# Mutating a minibinder against a Batrachochytrium dendrobatidis thioredoxin domain-containing protein

Target sequence: MVTPGTTIEAGDDLDAILRQAHHIPVIVDFYADWCGPCRILGPVLEKLVSANGKCILVKVNIDEAQEVSSRYQIASLPTVAAFRDGVLVDSFLGSRDPTFIKEFIEKISK

Starting binder, 81 residues: DELPRLIERFRRKNRRMYESLVRQVEDFLELVERIAENGGNGEDAEFLEELAEVLMEQYERYQNFNRRMLRKILREFRREQ

The predicted pose of the binder on its target:
Amino acid sequence: MVTPGTTIEAGDDLDAILRQAHHIPVIVDFYADWCGPCRILGPVLEKLVSANGKCILVKVNIDEAQEVSSRYQIASLPTVAAFRDGVLVDSFLGSRDPTFIKEFIEKISK
Amino acid sequence: DELPRLIERFRRKNRRMYESLVRQVEDFLELVERIAENGGNGEDAEFLEELAEVLMEQYERYQNFNRRMLRKILREFRREQ
């Protein structure tokens, strides 16, 4: 079930979720429990996606999703990727301030 | 059998944690430079302080992970002697 403005936890089932989200942009937050900056980024993404209401946030813990982390070649955290109709359309790495993140979400939502 | 699996798990996760730390510190420094050049505000300072706190916590988690894994590897090495 994919509803714009919501947040979903996913694992190795990520590709299935991307297929279910036809015509809805999906922002994927790759994180791990040991990643300090991920703890700041996650809540900011959740709030901004909810306020935007036009895309879905999917959170993936890379320590619990080894096939997905290898397939998408996740080497460092944080890593955020945006998909539309199953195709990667944008991404960013590392710590970014909230203004950058808000603009990223607005851009993906157009 | 156990020892090779432990070594590979340590190697993979250690590399990922280390590379993330290096990147995250550089990102922090670049943010500080940009905010300083543009004249930051109280919200910027609060964000940087929170980011610094989580980076320090991540360093501690990295050290604890290394300590734990080195002990496991040594214990398994001795067991297989």

Two binder helices cover a site formed by the target's W34 to I40 stretch and its loops around D63, L77 and S95. All structures and outcomes here are computed predictions of that interface, not measurements. Every mutation is in the binder, and each candidate is made from the running best, initially the starting design.

## R12->K + E50->P

R12 grazes target Q66, and E50, in helix 2, rests on target I40. Does R12->K + E50->P leave the target bound more firmly than the running best does?

Prediction: No, less firmly. K12 brushes target S70, P50 hardly reaches I40, and binder Q58 loses target W34. Proline may distort the helix, though neither mutation is isolated.

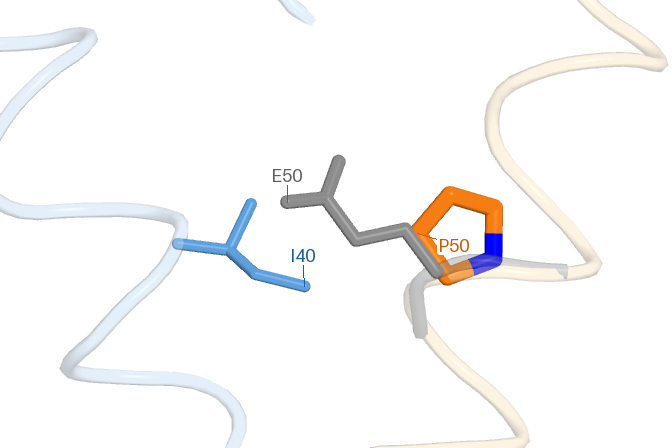
E50->P beside target I40, with the old side chain gray, the new one orange and target residues blue. These views use one predicted model apiece and draw its polar contacts as dashes; the text counts only contacts that most of the models share.

## Q24->L

Q24, in helix 1, lies against target P37 and hydrogen-bonds to the target's L77 backbone. Which binds more strongly, Q24->L or the running best?

Prediction: The running best, by far. The candidate has no reliable pose. Leucine cannot make the hydrogen bond, probably leaving a polar backbone group unpartnered.

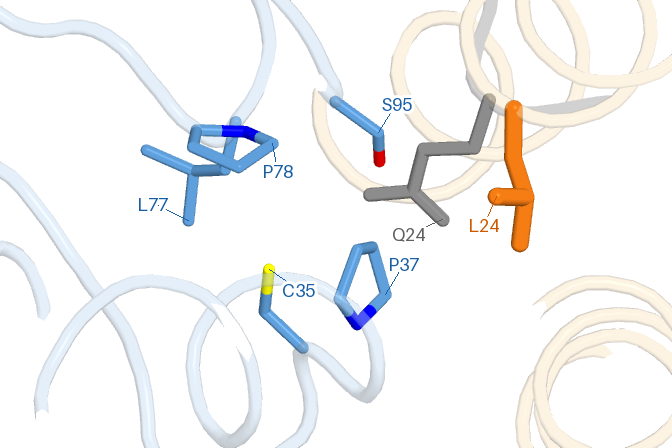
Q24->L near target P37, L77 and P78.

## Q24->E + F47->M

Q24 bonds to the target's L77 backbone, while F47, in helix 2, covers target D97 and P98. Following Q24->E + F47->M, how does binding compare?

Prediction: It is much worse, with no dependable placement. Charged glutamate lacks glutamine's hydrogen-bond donor, a plausible cause, although F47->M may contribute.

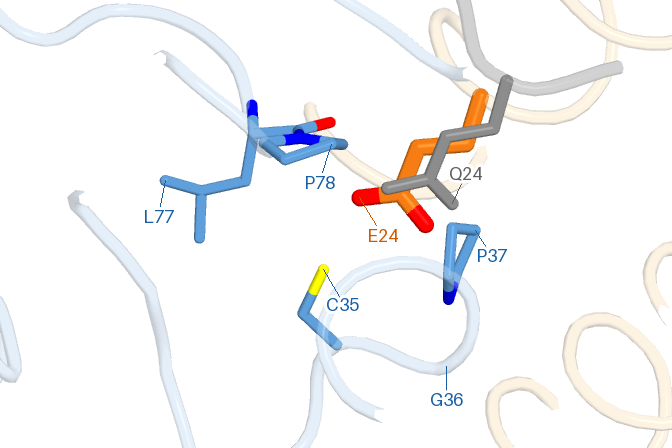
Q24->E near target G36, P37 and L77.

## F47->Q + V54->Y

F47 meets target D97 and P98, and V54, in helix 2, nestles against target G36, P37 and I40. What would you anticipate from F47->Q + V54->Y?

Prediction: A large decline, and an uncertain pose. Tyrosine may be too bulky for valine's niche, but its effect cannot be separated from that of F47->Q.

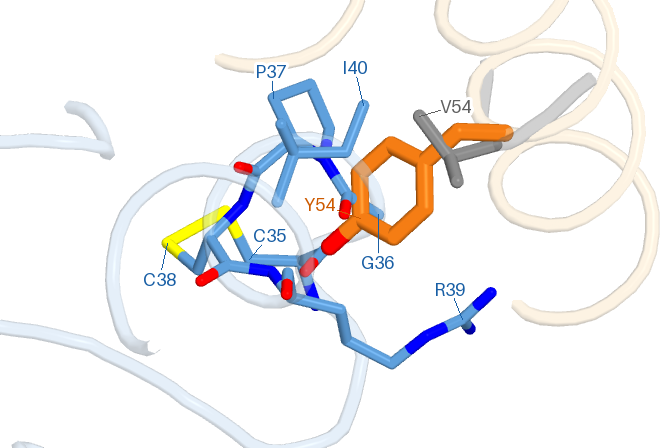
V54->Y, overlaid on the earlier design's pose, near target G36, P37 and I40.

## L55->K

L55, in helix 2, leans on target P37. Should I expect L55->K to boost binding?

Prediction: No, expect a decline. No convincing pose emerges, perhaps because a charged side chain suits the nonpolar proline ring poorly.

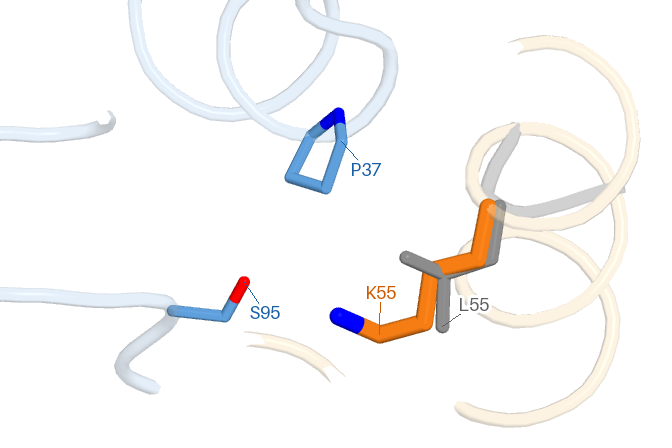
L55->K near target P37 and S95.

## V54->A + Q58->L

V54 touches target G36, P37 and I40. One turn along, Q58 contacts target W34 and C35 and hydrogen-bonds to the G36 backbone. Does V54->A + Q58->L hold the target more firmly?

Prediction: No, far less firmly, and without a settled pose. Alanine offers less packing and leucine cannot form the hydrogen bond, so either could be responsible.

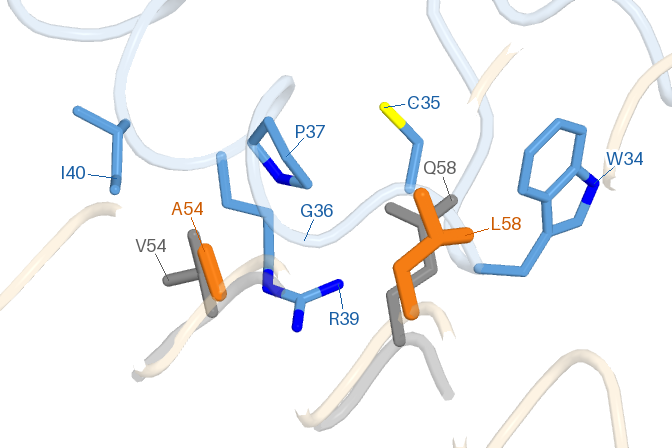
V54->A + Q58->L near target W34, G36, P37 and I40.

## R23->W + L51->P

R23, in helix 1, lies on target L93, and L51, in helix 2, contacts target P37, I40 and S95. Rank R23->W + L51->P against the running best: which binds more strongly?

Prediction: The running best, by a wide margin. The candidate cannot be placed reliably. Proline likely disrupts helix 2 and its packing, though tryptophan's bulk could also matter.

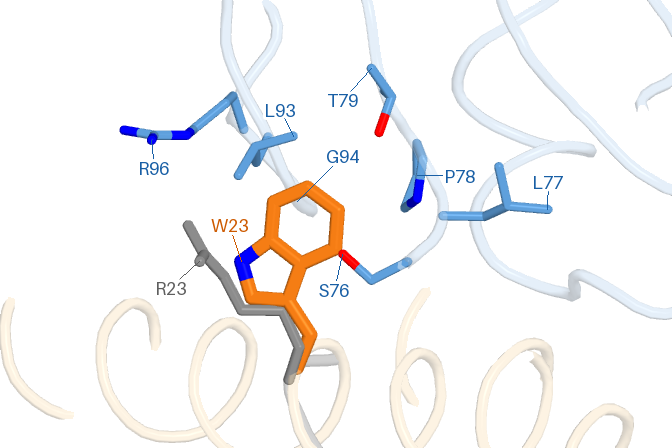
R23->W, overlaid on the earlier design's pose, near target S76, L93 and G94.

## R16->T

R16, in helix 1, contacts target W34 and I62 and hydrogen-bonds to the target's I74 backbone. How does the binder compare after R16->T?

Prediction: It binds better and becomes the running best. T16 keeps only the W34 contact, so contacts alone do not explain the gain. A compact side chain may fit more easily beside the tryptophan.

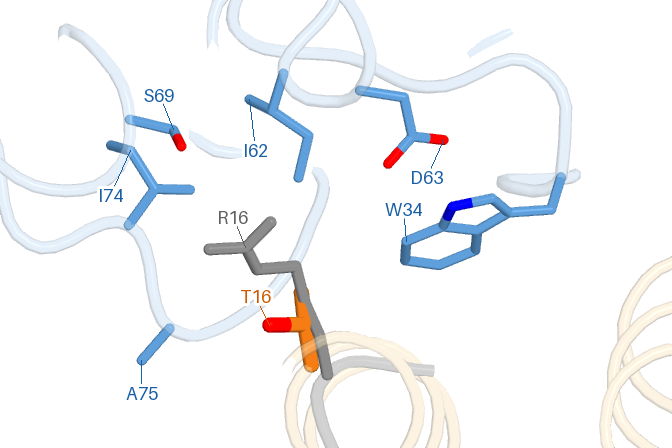
R16->T near target W34, I62 and I74.

## D27->E

D27, in helix 1, touches target G94 and hydrogen-bonds to the target's S95 backbone. If you tried D27->E, what would you anticipate?

Prediction: A decline. E27 makes the same contacts, which leaves the loss unexplained. The longer, more flexible side chain may be costlier to hold in place.

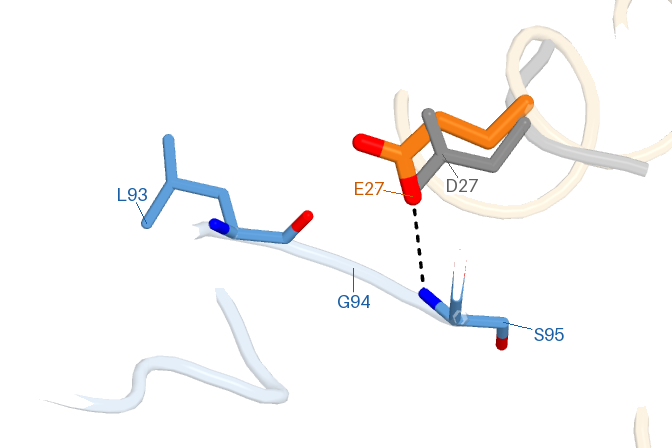
D27->E near target G94 and S95.

## K13->A

K13, in helix 1, rests on target W34 and forms a salt bridge with target D63. Is K13->A likely to boost binding?

Prediction: No, a decline is likely. A13 has no lasting target contact, suggesting that lysine's reach and charge are useful here.

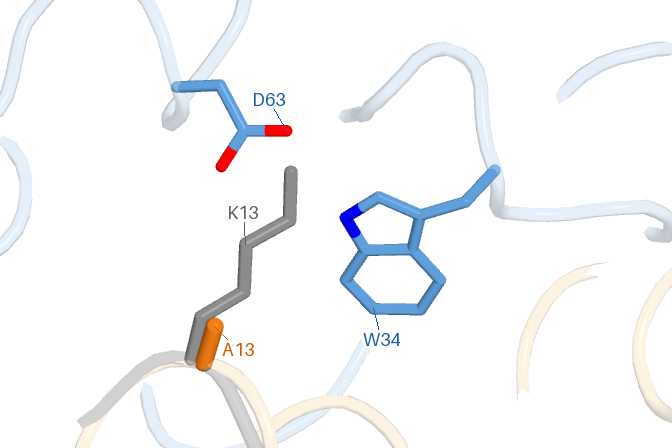
K13->A near target W34 and D63.

## S20->T + E57->M

S20, in helix 1, sits against target W34, S76 and L77 and hydrogen-bonds to the L77 backbone. E57, in helix 2, pairs with target R39. Does S20->T + E57->M give a firmer grip?

Prediction: No, a much weaker one, with no trustworthy pose. Threonine's extra methyl may crowd a tight spot, and methionine forfeits the salt bridge; their shares are unknown.

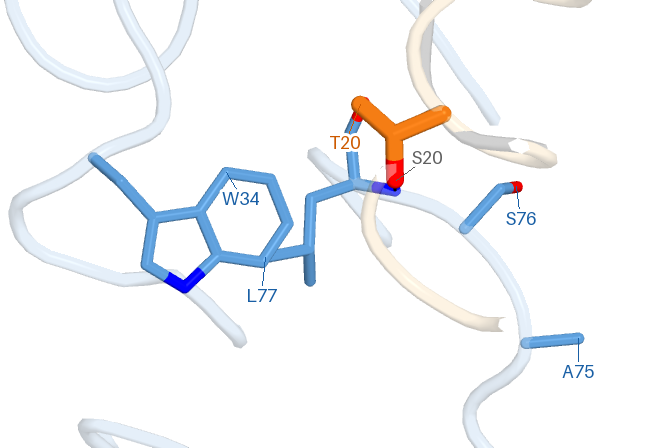
S20->T near target W34, S76 and L77.

## R12->E + E19->Q

In the running best, R12 hydrogen-bonds to target Q66, and E19 skims target A75 and S76. Which binds more strongly, R12->E + E19->Q or the running best?

Prediction: Neither; they look equivalent, and the running best stays. E12 makes no persistent contact, while Q19 skims the same residues. Both helix 1 positions seem peripheral.

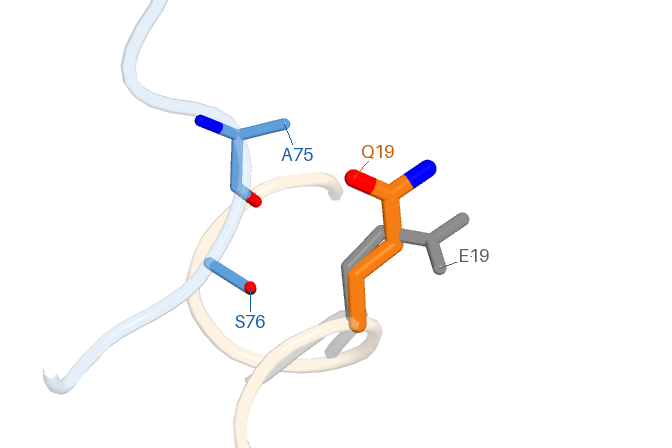
E19->Q near target A75 and S76.

## V54->G

V54 fills the space beside target G36, P37 and I40. Following V54->G, how does binding compare?

Prediction: It is worse. G54 only grazes G36 and P37, binder L51 loses target P37, and binder Q58 loses target C35. Removing the side chain probably loosens the surrounding packing, and glycine may also destabilize the helix.

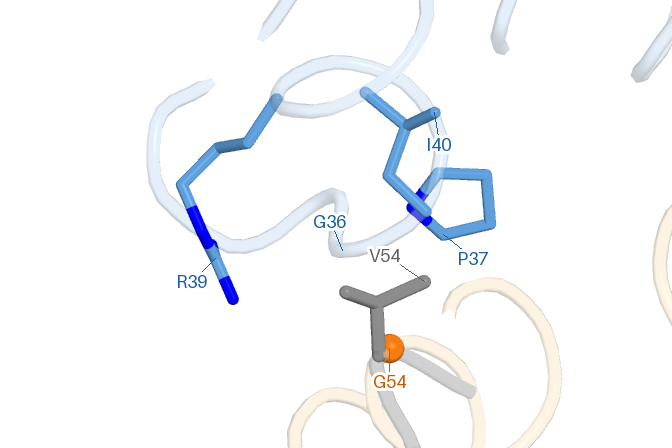
V54->G near target G36, P37 and I40.

## S20->W

S20 tucks against target W34, S76 and L77, bonding to the L77 backbone. What outcome would you anticipate from S20->W?

Prediction: A steep decline, with no credible pose. Tryptophan probably overfills the space and loses serine's hydrogen bond, consistent with the possible crowding by threonine.

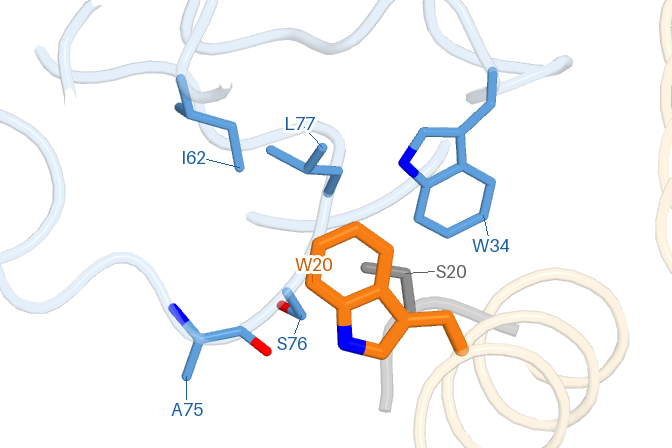
S20->W near target W34, S76 and L77.

## R23->I + F47->S

R23 contacts target L93, and F47 covers target D97 and P98. Should I expect R23->I + F47->S to boost binding?

Prediction: No, expect little change, so the running best stands. I23 brushes target S76, L93 and G94, S47 has no stable contact, and binder L51 loses target S95. Both positions seem tolerant, hinting that the earlier declines involving them owe more to the accompanying mutations.

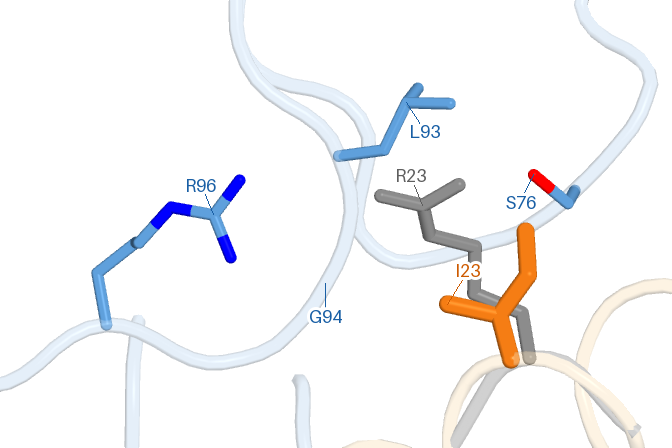
R23->I near target S76, L93 and G94.

## Q24->N + R61->A

Q24 touches target P37 and bonds to the target's L77 backbone. R61, in helix 2, contacts target W34, hydrogen-bonds to the target's D33 backbone and lies near the like-charged target R39. Does Q24->N + R61->A leave the target bound more firmly?

Prediction: Yes, far more firmly, making it the running best. N24 preserves glutamine's contacts, while A61 keeps only W34. Binder R12 loses its bond to target Q66, and binder Q58 loses W34. A shorter amide may fit better and alanine may relieve charge repulsion, but neither can be credited alone.

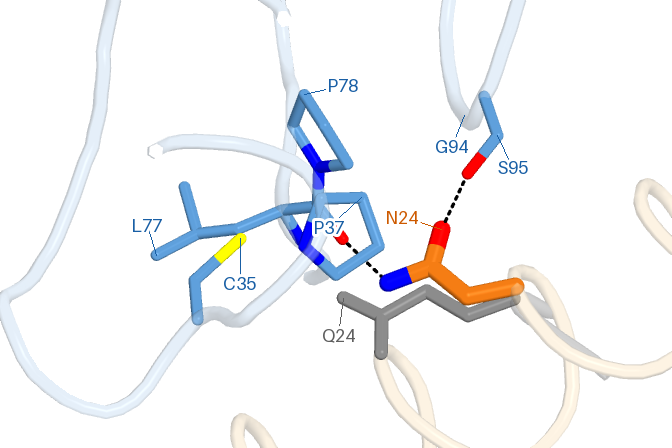
Q24->N near target P37, L77 and P78.

## E26->Q

E26, in helix 1, has no regular contact with the target. How does E26->Q rank against the running best?

Prediction: They look equivalent, and the mutation is not kept. Q26 also stays clear of the target, so the lost charge probably matters little.

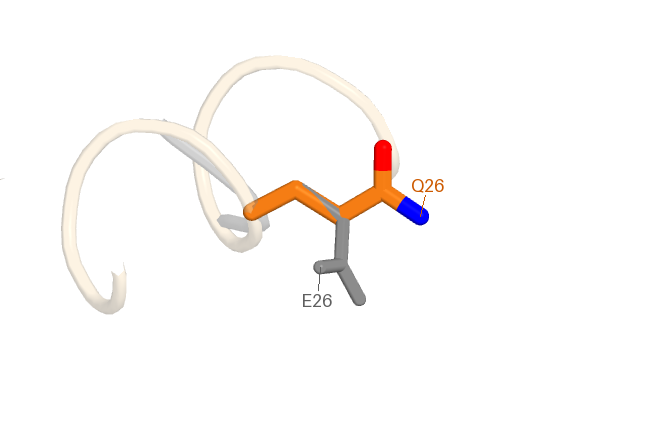
E26->Q, with no target residue close enough to be drawn.

## L31->F

L31, in helix 1, rests on target D97. How does the binder compare following L31->F?

Prediction: It binds comparably, leaving the running best unchanged. F31 meets target S95 and R96, while binder F47 loses target D97 and P98 and binder L51 loses S95. The gains and losses may cancel.

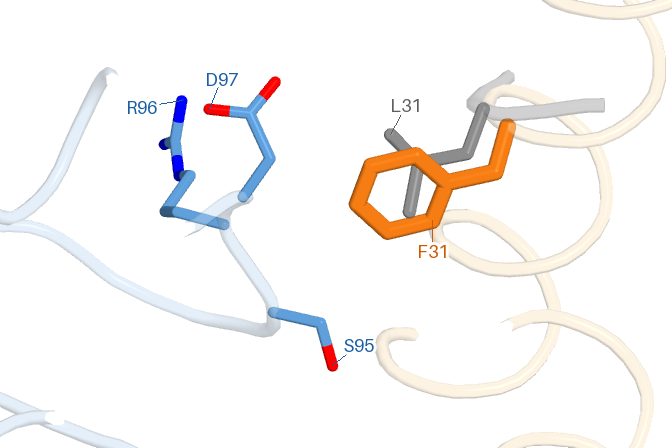
L31->F near target S95, R96 and D97.

## The best design overall

The best design carries R16->T + Q24->N + R61->A. It is predicted to bind far better than the starting design, with a confidently modelled interface.

Final sequence: DELPRLIERFRRKNRTMYESLVRNVEDFLELVERIAENGGNGEDAEFLEELAEVLMEQYEAYQNFNRRMLRKILREFRREQ

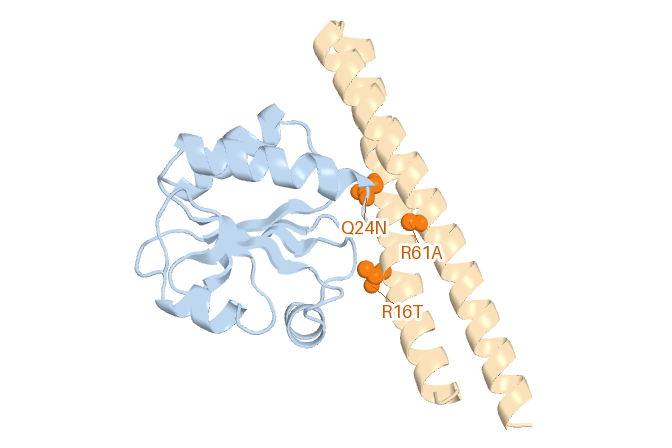
The final complex, with the target pale blue, the binder pale orange and side chains that differ from the start as orange spheres.

## What this target wants

The predictions favor compact polar side chains on binder helix 1 that hydrogen-bond to the target's loop backbone: serine at 20 and an amide at 24 for target L77, and aspartate rather than glutamate at 27 for target S95. They also favor binder K13 opposite target D63, and threonine over arginine at binder position 16, beside target W34.

On helix 2, they favor nonpolar packing around target P37 and I40 from binder L51, V54 and L55. Binder E57 pairs with target R39 and binder Q58 bonds to the target's G36 backbone, although neither is tested alone. Binder N24 and A61 are favored as a pair, while positions 12, 19, 23, 26, 31 and 47 appear more forgiving.

The predictions argue against bulk at binder position 20, leucine at 24, glycine at 54 and lysine at 55. On evidence from paired mutations only, they also discourage glutamate at 24, tyrosine at 54 and proline within helix 2.